A binder for this site has to satisfy greasy, charged and polar groups at close quarters. The target, a bacterial DUF3892 domain-containing protein, offers a helix beside valine-bearing strands and a loop, with acidic and basic side chains scattered among them. The binder is a nanobody, numbered sequentially along its chain, as is the target. All structures and binding effects here are model predictions, and experiments might show otherwise.

Target: MANERRVDCVITSGQTEAHQRILAIGGEYQGSRWQDTQQEAIANIETGRKSYYVKEPGGPRVEVVVGSRNGKKYLKTENDGEQPNNLLSLRECR

Starting nanobody: QVQLVESGGGSVQAGGSLRLSCAASGKTFDILGFGWFRQAPGKEREGVAALGRSTGIPYYADSVKGRFTVSLDNAKNTVYLQMNSLKPEDTALYYCAATEVYSINKLLKGYYDYWGQGTQVTVSA

A model of the two together, with the target as the first chain:
Amino acid sequence: MANERRVDCVITSGQTEAHQRILAIGGEYQGSRWQDTQQEAIANIETGRKSYYVKEPGGPRVEVVVGSRNGKKYLKTENDGEQPNNLLSLRECR
Amino acid sequence: QVQLVESGGGSVQAGGSLRLSCAASGKTFDILGFGWFRQAPGKEREGVAALGRSTGIPYYADSVKGRFTVSLDNAKNTVYLQMNSLKPEDTALYYCAATEVYSINKLLKGYYDYWGQGTQVTVSA
């Protein structure tokens, strides 16, 4: 995979439904900050254009994946249940 | 709960073709992708082909690229594996799999939630 991105921040909506909570994810790549909307990130994962992972200091690397609830797609990590809790625990993107 | 039923396996001479089918039934609403895996005697189950439900973009193991084609009929919830130019090395039990969680790592069996019982493919020299 040439296009891996470490996610270090999130933009949240304050909504409670799993598919509504994440608006965007962000990080740093080669010295520059990047940010992708949830919809962009889903498309990138599904087409293979980019992949995303969370790696907290001292913690495991976990992949960001696409989940579905009632036909509505959303981001979470492979270790999450239904709610995207690992992503929600990240700092807000500035 | 999702059930997967494979069909289309059988015996064929090297150079021949087979088409496998996998019908998905039950609560398929949140299935995001399908995969085909195979297991030869004494070997680990390995990914062969996969396809995302939304994009239809196929992914193949290097050993089958150019010879196998995966496809999906969404209306029938049926995934197919067209296997051409078959070799004895393709002899295996072929499994259909489905996932409600879609990952960049499409051919890793650990990302698949539902599995069929398998259909045997035997390729003779």

Each variant makes one or two swaps in the baseline, the best nanobody so far.

Problem. Binder Tyr102, in CDR3, rests against target Glu46 and hydrogen-bonds backbone to backbone with Val66. Is tyrosine 102 to phenylalanine beneficial?

Solution. It is predicted to be inconsequential, so the baseline stands. Phe102 keeps both contacts and adds target Ile45, suggesting that the hydroxyl matters little in this design.

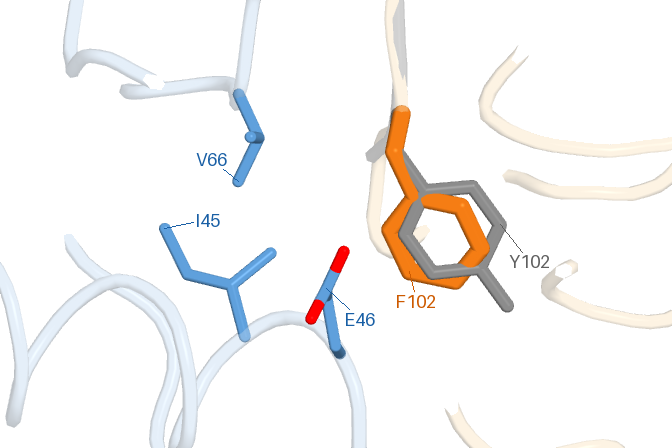
Tyrosine 102 to phenylalanine near target Ile45, Glu46 and Val66, with the old side chain gray, the new one orange and target residues blue. The close-ups each come from a single predicted structure, whose polar contacts are dashed; the text follows the consensus of the predictions, so the two can differ.

Problem. Binder Tyr59, in CDR2, has no lasting contact with the target. What does tyrosine 59 to tryptophan do to binding?

Solution. Predicted binding increases, and Trp59 enters the baseline. The larger ring reaches Thr47 on the target helix, and binder Val101 gains target Lys76. The extra packing may explain the gain.

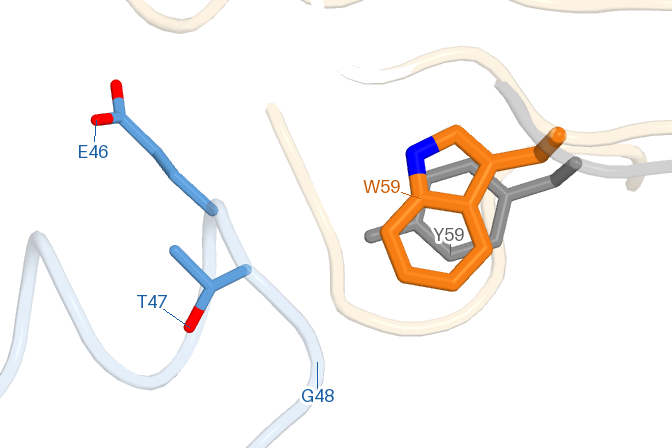
Tyrosine 59 to tryptophan near target Glu46, Thr47 and Gly48.

Problem. In CDR1, binder Asp30 lies against target Ser68 and Arg69, hydrogen-bonding to Ser68 and the backbone of Asn70 and Gly71. Binder Ser103 grazes target Ile45 and Val65. Does binding survive aspartate 30 to glutamate plus serine 103 to phenylalanine intact?

Solution. No, it weakens sharply in the model. Glu30 keeps the same contacts and Phe103 meets target Glu63 and Val65, while binder Val101 loses Lys76. These changes hardly explain so large a drop, and neither swap can be singled out.

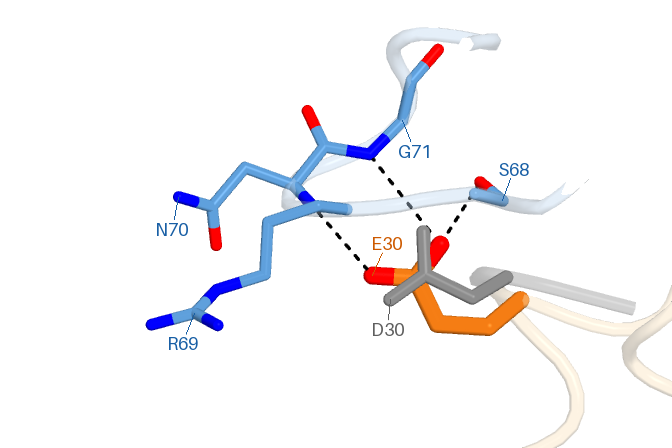
Aspartate 30 to glutamate near target Ser68, Arg69, Asn70 and Gly71.

Problem. Binder Leu32 nestles against target Val66, Gly67, Ser68 and Lys73, and binder Ser54 hydrogen-bonds to that lysine. After leucine 32 to isoleucine and serine 54 to leucine, does binding go down?

Solution. Yes, predicted binding falls steeply, and the model cannot place the binder reliably. Isoleucine branches nearer the backbone and may fit poorly, while leucine lacks serine's hydroxyl. Either could be responsible.

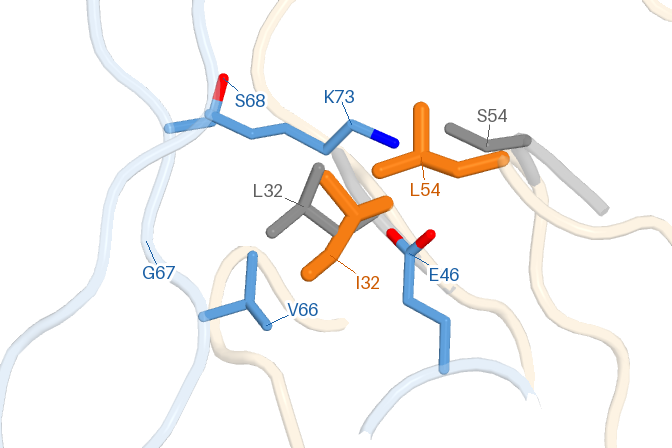
Leucine 32 to isoleucine and serine 54 to leucine, overlaid on the baseline pose near target Glu46, Val66, Gly67, Ser68 and Lys73.

Problem. Binder Asp30 holds the target's Ser68 to Gly71 stretch, and Tyr102 contacts Glu46 and Val66. Does a variant with aspartate 30 to asparagine and tyrosine 102 to phenylalanine retain less affinity than the baseline?

Solution. Yes, far less is predicted. Asn30 keeps the hydrogen bonds but leaves target Arg69, and Phe102 again adds Ile45. Binder Val101 loses target Lys76, and binder Lys106 loses its bond to the Ile45 backbone. Phe102 alone was harmless in the starting design, so suspicion falls on Asn30.

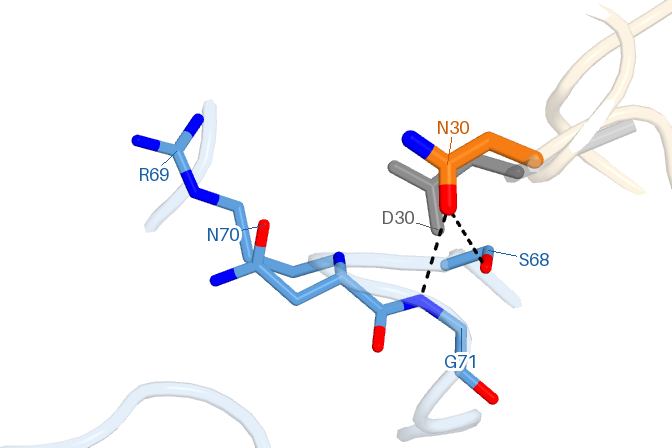
Aspartate 30 to asparagine near target Ser68, Arg69, Asn70 and Gly71.

Problem. Binder Ser54 bonds to target Lys73, and binder Val101 sits against target Val65 and Lys76. Is serine 54 to glutamine with valine 101 to aspartate beneficial?

Solution. No, the pair is predicted to be highly detrimental, with no trustworthy pose. A carboxylate against Val65 could be costly to strip of water, and glutamine may be too long for serine's place.

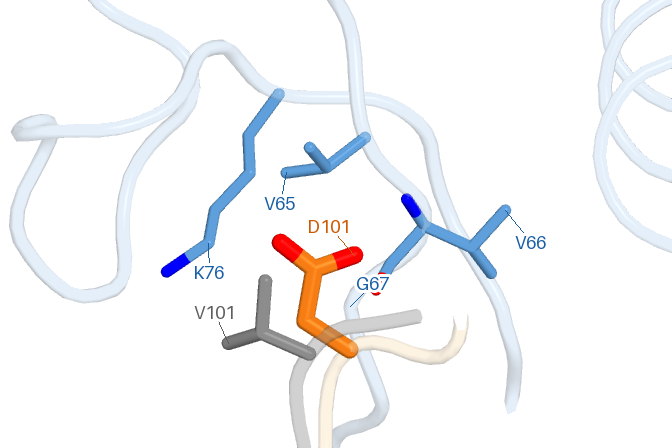
Valine 101 to aspartate, overlaid on the baseline pose near target Val65, Val66, Gly67 and Lys76.

Problem. Binder Ile57, in CDR2, leans on target Thr47. What happens to binding with isoleucine 57 to valine?

Solution. Computed binding decreases, so Ile57 stays. Valine, one carbon smaller, makes no lasting contact and probably falls short of the helix.

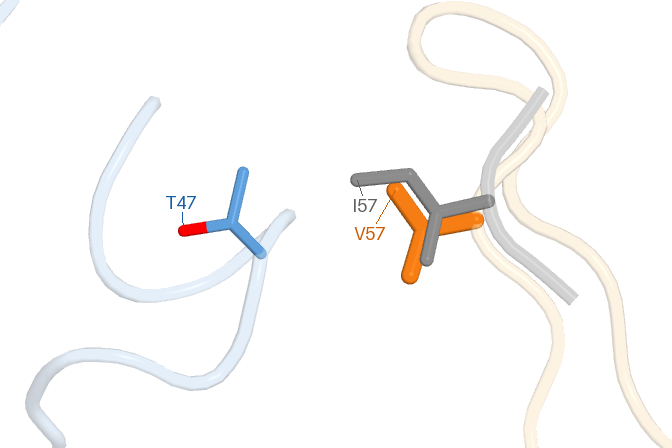
Isoleucine 57 to valine near target Thr47.

Problem. Binder Tyr102 sets its ring against target Glu46 and its backbone against Val66. Does binding survive tyrosine 102 to lysine intact?

Solution. No, the model shows it much weakened and finds no convincing pose. Although lysine could complement Glu46, a flexible charged chain seems a poor substitute for a flat ring.

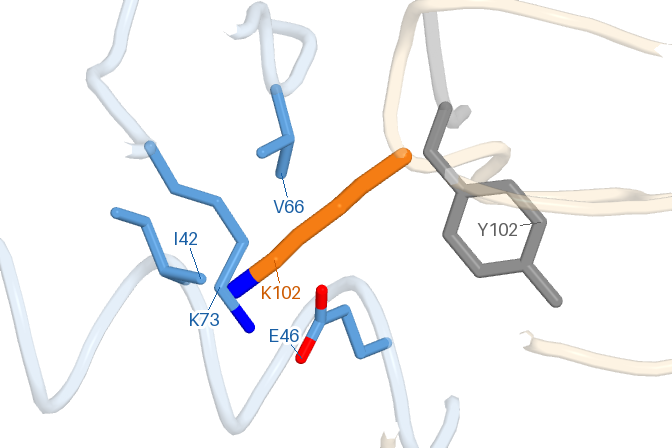
Tyrosine 102 to lysine, overlaid on the baseline pose near target Ile42, Glu46, Val66 and Lys73.

Problem. Binder Asn105 and Asp113, both in CDR3, have no regular target partners. After asparagine 105 to arginine and aspartate 113 to glutamate, does binding go down?

Solution. No, predicted binding goes up, and both swaps join the baseline. Arg105 forms a salt bridge with target Glu63, despite the like charge of target Arg61 nearby. Glu113 finds no partner, making the bridge the likelier cause, though neither swap is tested alone.

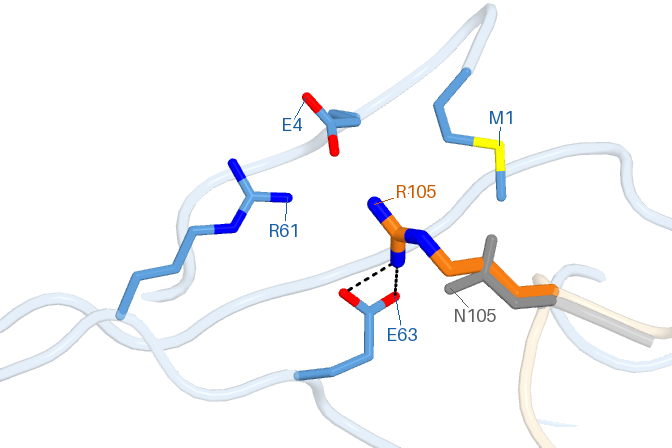
Asparagine 105 to arginine near target Arg61 and Glu63.

Problem. Binder Tyr102 contacts target Glu46 and Val66, and binder Tyr111 hydrogen-bonds to target Glu78. Does tyrosine 102 to arginine with tyrosine 111 to phenylalanine leave less affinity?

Solution. Yes, much less is expected. Arg102 keeps the old contacts and bonds to the Glu46 backbone, while Phe111 releases Glu78. Binder Ser103 gains target Val65 and binder Lys106 bridges to Glu78, but binder Ile104 and Lys106 both lose target Ile45. The result echoes lysine at 102, although the second swap clouds the comparison.

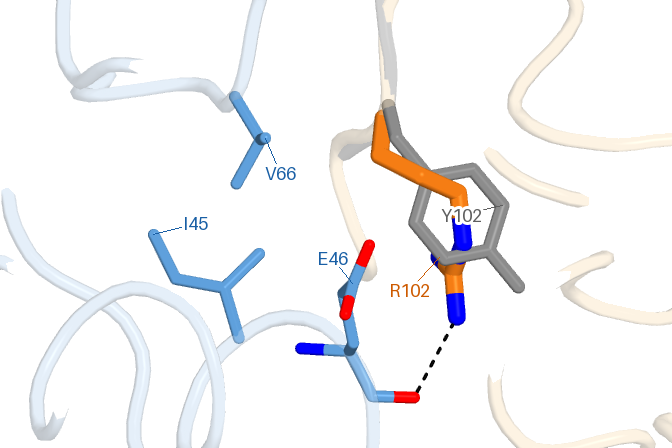
Tyrosine 102 to arginine near target Ile45, Glu46 and Val66.

Problem. Binder Trp59 rests on target Thr47, and binder Tyr111 bonds to target Glu78. Is tryptophan 59 to tyrosine with tyrosine 111 to threonine beneficial?

Solution. Yes, it is predicted to be, and this variant becomes the baseline. Neither new residue holds the target, and binder Ile104 slips from target Ile45, Gly48 and Ser51. However, binder Asp30 gains a bond to the Arg69 backbone, Ser54 bonds to Glu46, and Tyr102 reaches Ile45. A small resettling of the binder may outweigh the lost contacts.

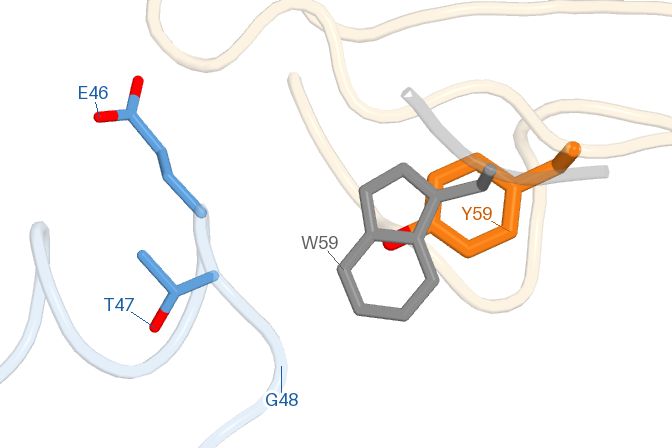
Tryptophan 59 to tyrosine near target Glu46, Thr47 and Gly48.

Problem. Binder Ile104 now only skims target Ile45 through Gly48. What does isoleucine 104 to proline do to binding?

Solution. Modelled binding decreases greatly. Pro104 touches target Ser51 and binder Thr55 bonds to the Glu46 backbone. Yet binder Asp30 and Tyr102 lose their bonds to the backbones of Arg69 and Glu46, respectively, and binder Lys106 loses its salt bridge to Glu78. Proline's rigid backbone plausibly distorts CDR3.

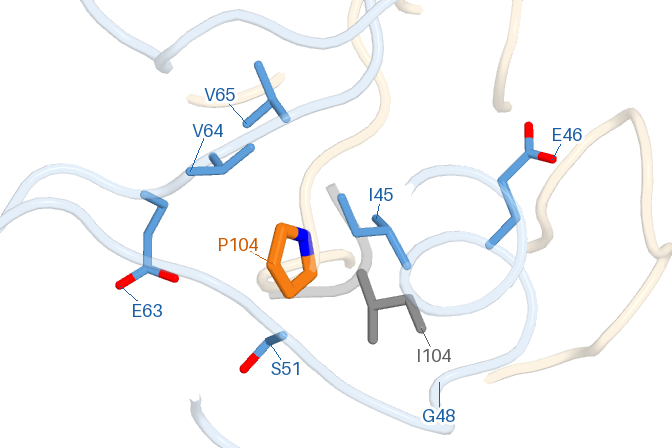
Isoleucine 104 to proline near target Ile45, Glu46, Gly48, Ser51 and Val65.

Problem. Binder Thr99 stays clear of the target, while binder Lys106 bridges to target Glu78. Does binding survive threonine 99 to serine and lysine 106 to asparagine intact?

Solution. Yes, it is about level in the model, and the baseline is unchanged. Ser99 remains clear and Asn106 merely brushes target Glu63 and Glu78. Binder Glu100 gains a backbone bond to target Ser68, and binder Ser103 meets Val65, perhaps offsetting the lost bridge.

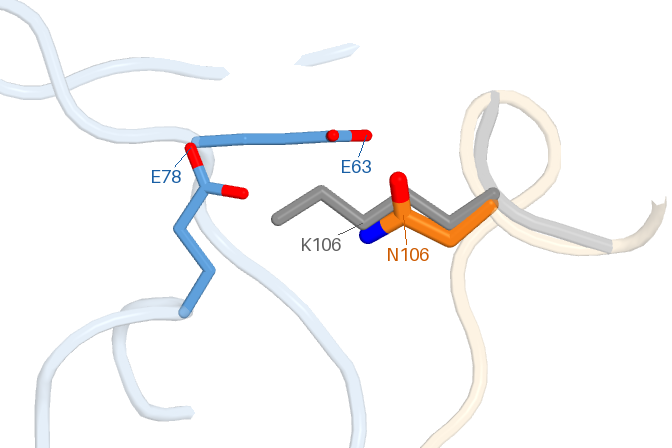
Lysine 106 to asparagine near target Glu63 and Glu78.

Problem. Binder Phe29 lies on target Asn70, and binder Asp30 bonds to Ser68 and the backbone from Arg69 to Gly71. After phenylalanine 29 to isoleucine and aspartate 30 to tyrosine, does binding go down?

Solution. Yes, a large fall is predicted. Ile29 loses contact, and Tyr30 lies against target Asn70 and Gly71 without hydrogen bonds, though binder Ser103 gains Val65. A bulky ring may suit this polar turn poorly.

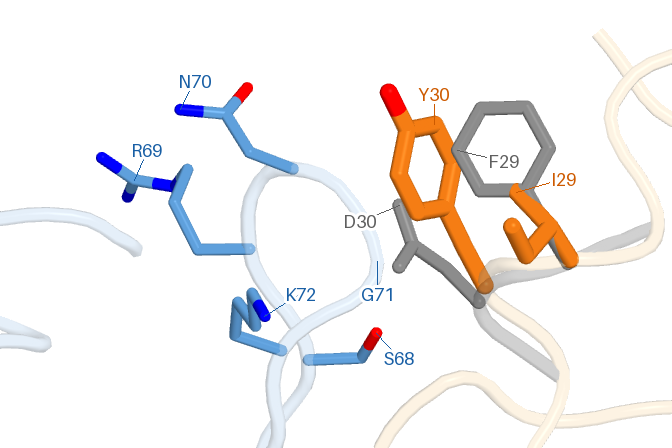
Phenylalanine 29 to isoleucine and aspartate 30 to tyrosine near target Ser68 through Lys72.

Problem. Binder Ser54 now hydrogen-bonds to both target Glu46 and Lys73. Does the serine 54 to arginine variant retain less affinity?

Solution. Yes, its computed affinity is lower. Arg54 touches Glu46 but loses both bonds and brings positive charge near Lys73. A small hydroxyl apparently serves these opposite charges better, consistent with the losses in variants carrying leucine or glutamine here.

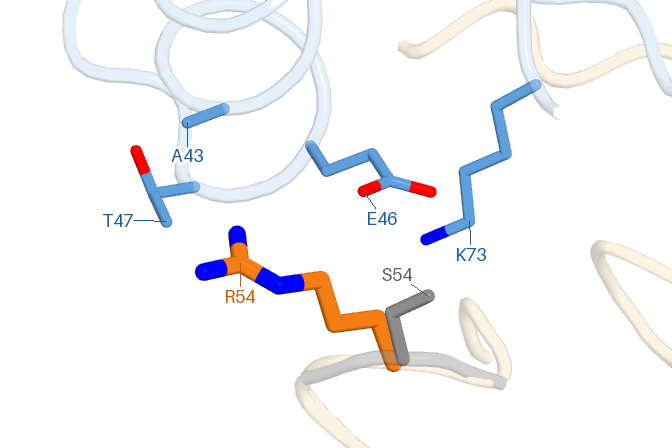
Serine 54 to arginine near target Glu46 and Lys73.

Problem. Binder Phe29 covers target Asn70, and Asp30 grips Ser68 through Gly71. Is phenylalanine 29 to serine with aspartate 30 to glycine beneficial?

Solution. No, it is predicted to be inconsequential, and the baseline remains. Ser29 scarcely reaches target Gly71, but the backbones of Gly30 and binder Glu100 both bond to target Ser68. Aspartate's network is therefore dispensable in this pairing, perhaps because small residues let backbone bonding compensate.

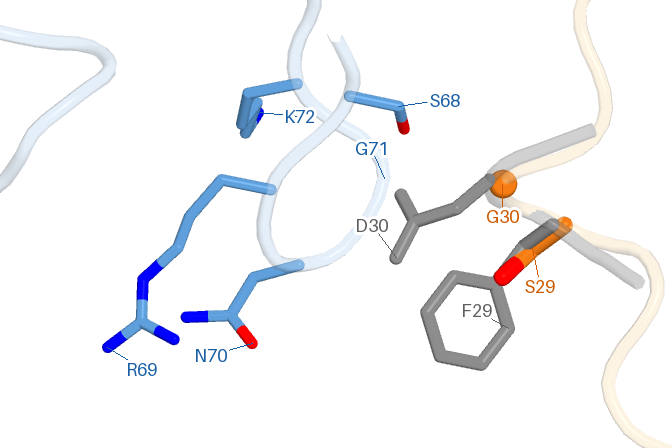
Phenylalanine 29 to serine and aspartate 30 to glycine near target Ser68 through Lys72.

Problem. Binder Asp30 bonds along the target's Ser68 to Gly71 stretch, while Ile57 now just grazes Glu46 and Thr47. What happens to binding with aspartate 30 to arginine and isoleucine 57 to leucine?

Solution. Predicted binding decreases heavily. Arg30 keeps only a backbone bond to target Ser68, and Leu57 is as marginal as isoleucine. Binder Phe29 gains target Gly71, and Glu100 bonds to the Ser68 backbone. Since glycine copes with similar bonds, arginine's bulk or charge near target Arg69 is suspect, though Leu57 may contribute.

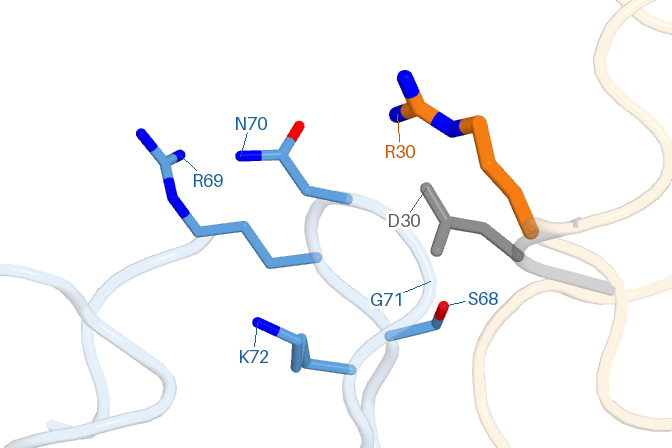
Aspartate 30 to arginine near target Ser68 through Lys72.

Problem. Binder Glu100 skims target Val66 through Ser68. Binder Tyr102 lies against target Ile45 and Glu46, bonding to the backbones of Glu46 and Val66. Does binding survive glutamate 100 to leucine and tyrosine 102 to phenylalanine intact?

Solution. No, it weakens markedly in the model. Leu100 still only skims the target, and Phe102 loses just the Glu46 bond. Binder Phe29 gains target Gly71, but Asp30 loses its Arg69 backbone bond and Lys106 its Glu78 bridge. The hydroxyl may matter more in this baseline, or Leu100 may unsettle CDR3.

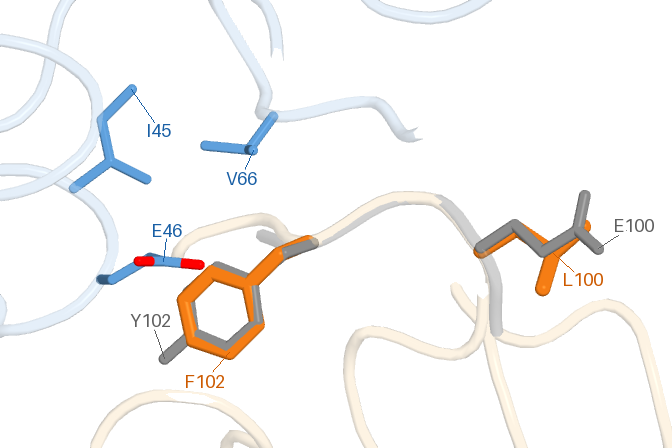
Glutamate 100 to leucine and tyrosine 102 to phenylalanine near target Ile45, Glu46 and Val66.

The best design carries asparagine 105 to arginine, tyrosine 111 to threonine and aspartate 113 to glutamate, with position 59 back at tyrosine. It is predicted to bind far better than the start, through a confidently modelled interface.

Final nanobody: QVQLVESGGGSVQAGGSLRLSCAASGKTFDILGFGWFRQAPGKEREGVAALGRSTGIPYYADSVKGRFTVSLDNAKNTVYLQMNSLKPEDTALYYCAATEVYSIRKLLKGTYEYWGQGTQVTVSA

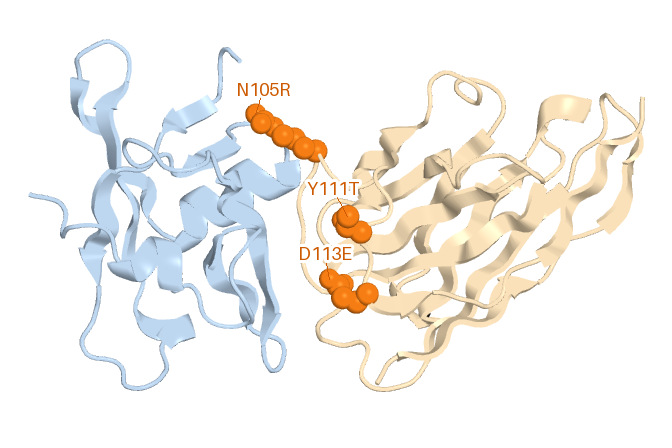
The final complex, with the target pale blue, the binder pale orange and side chains that differ from the start as orange spheres.

The predictions favor an aromatic ring at binder position 102, preferably tyrosine, against target Ile45 and Glu46, with its backbone paired to Val66. They favor keeping nonpolar Leu32 and Val101 on the target strands, although both are changed only in paired swaps, and a small hydroxyl at 54 between target Glu46 and Lys73. At 30 they favor aspartate for the Ser68 to Gly71 turn, with glycine tolerated alongside Ser29.

At the edge, binder Arg105 and Ser103 suit target Glu63, though in the final model the arginine packs against it and the serine supplies the hydrogen bond. The Lys106 bridge to target Glu78 appears replaceable, and position 111 need not touch the target. The predictions discourage positive charge at 102, larger residues at 54, proline at 104 and trimming Ile57 to valine, and they caution against asparagine or longer side chains at 30.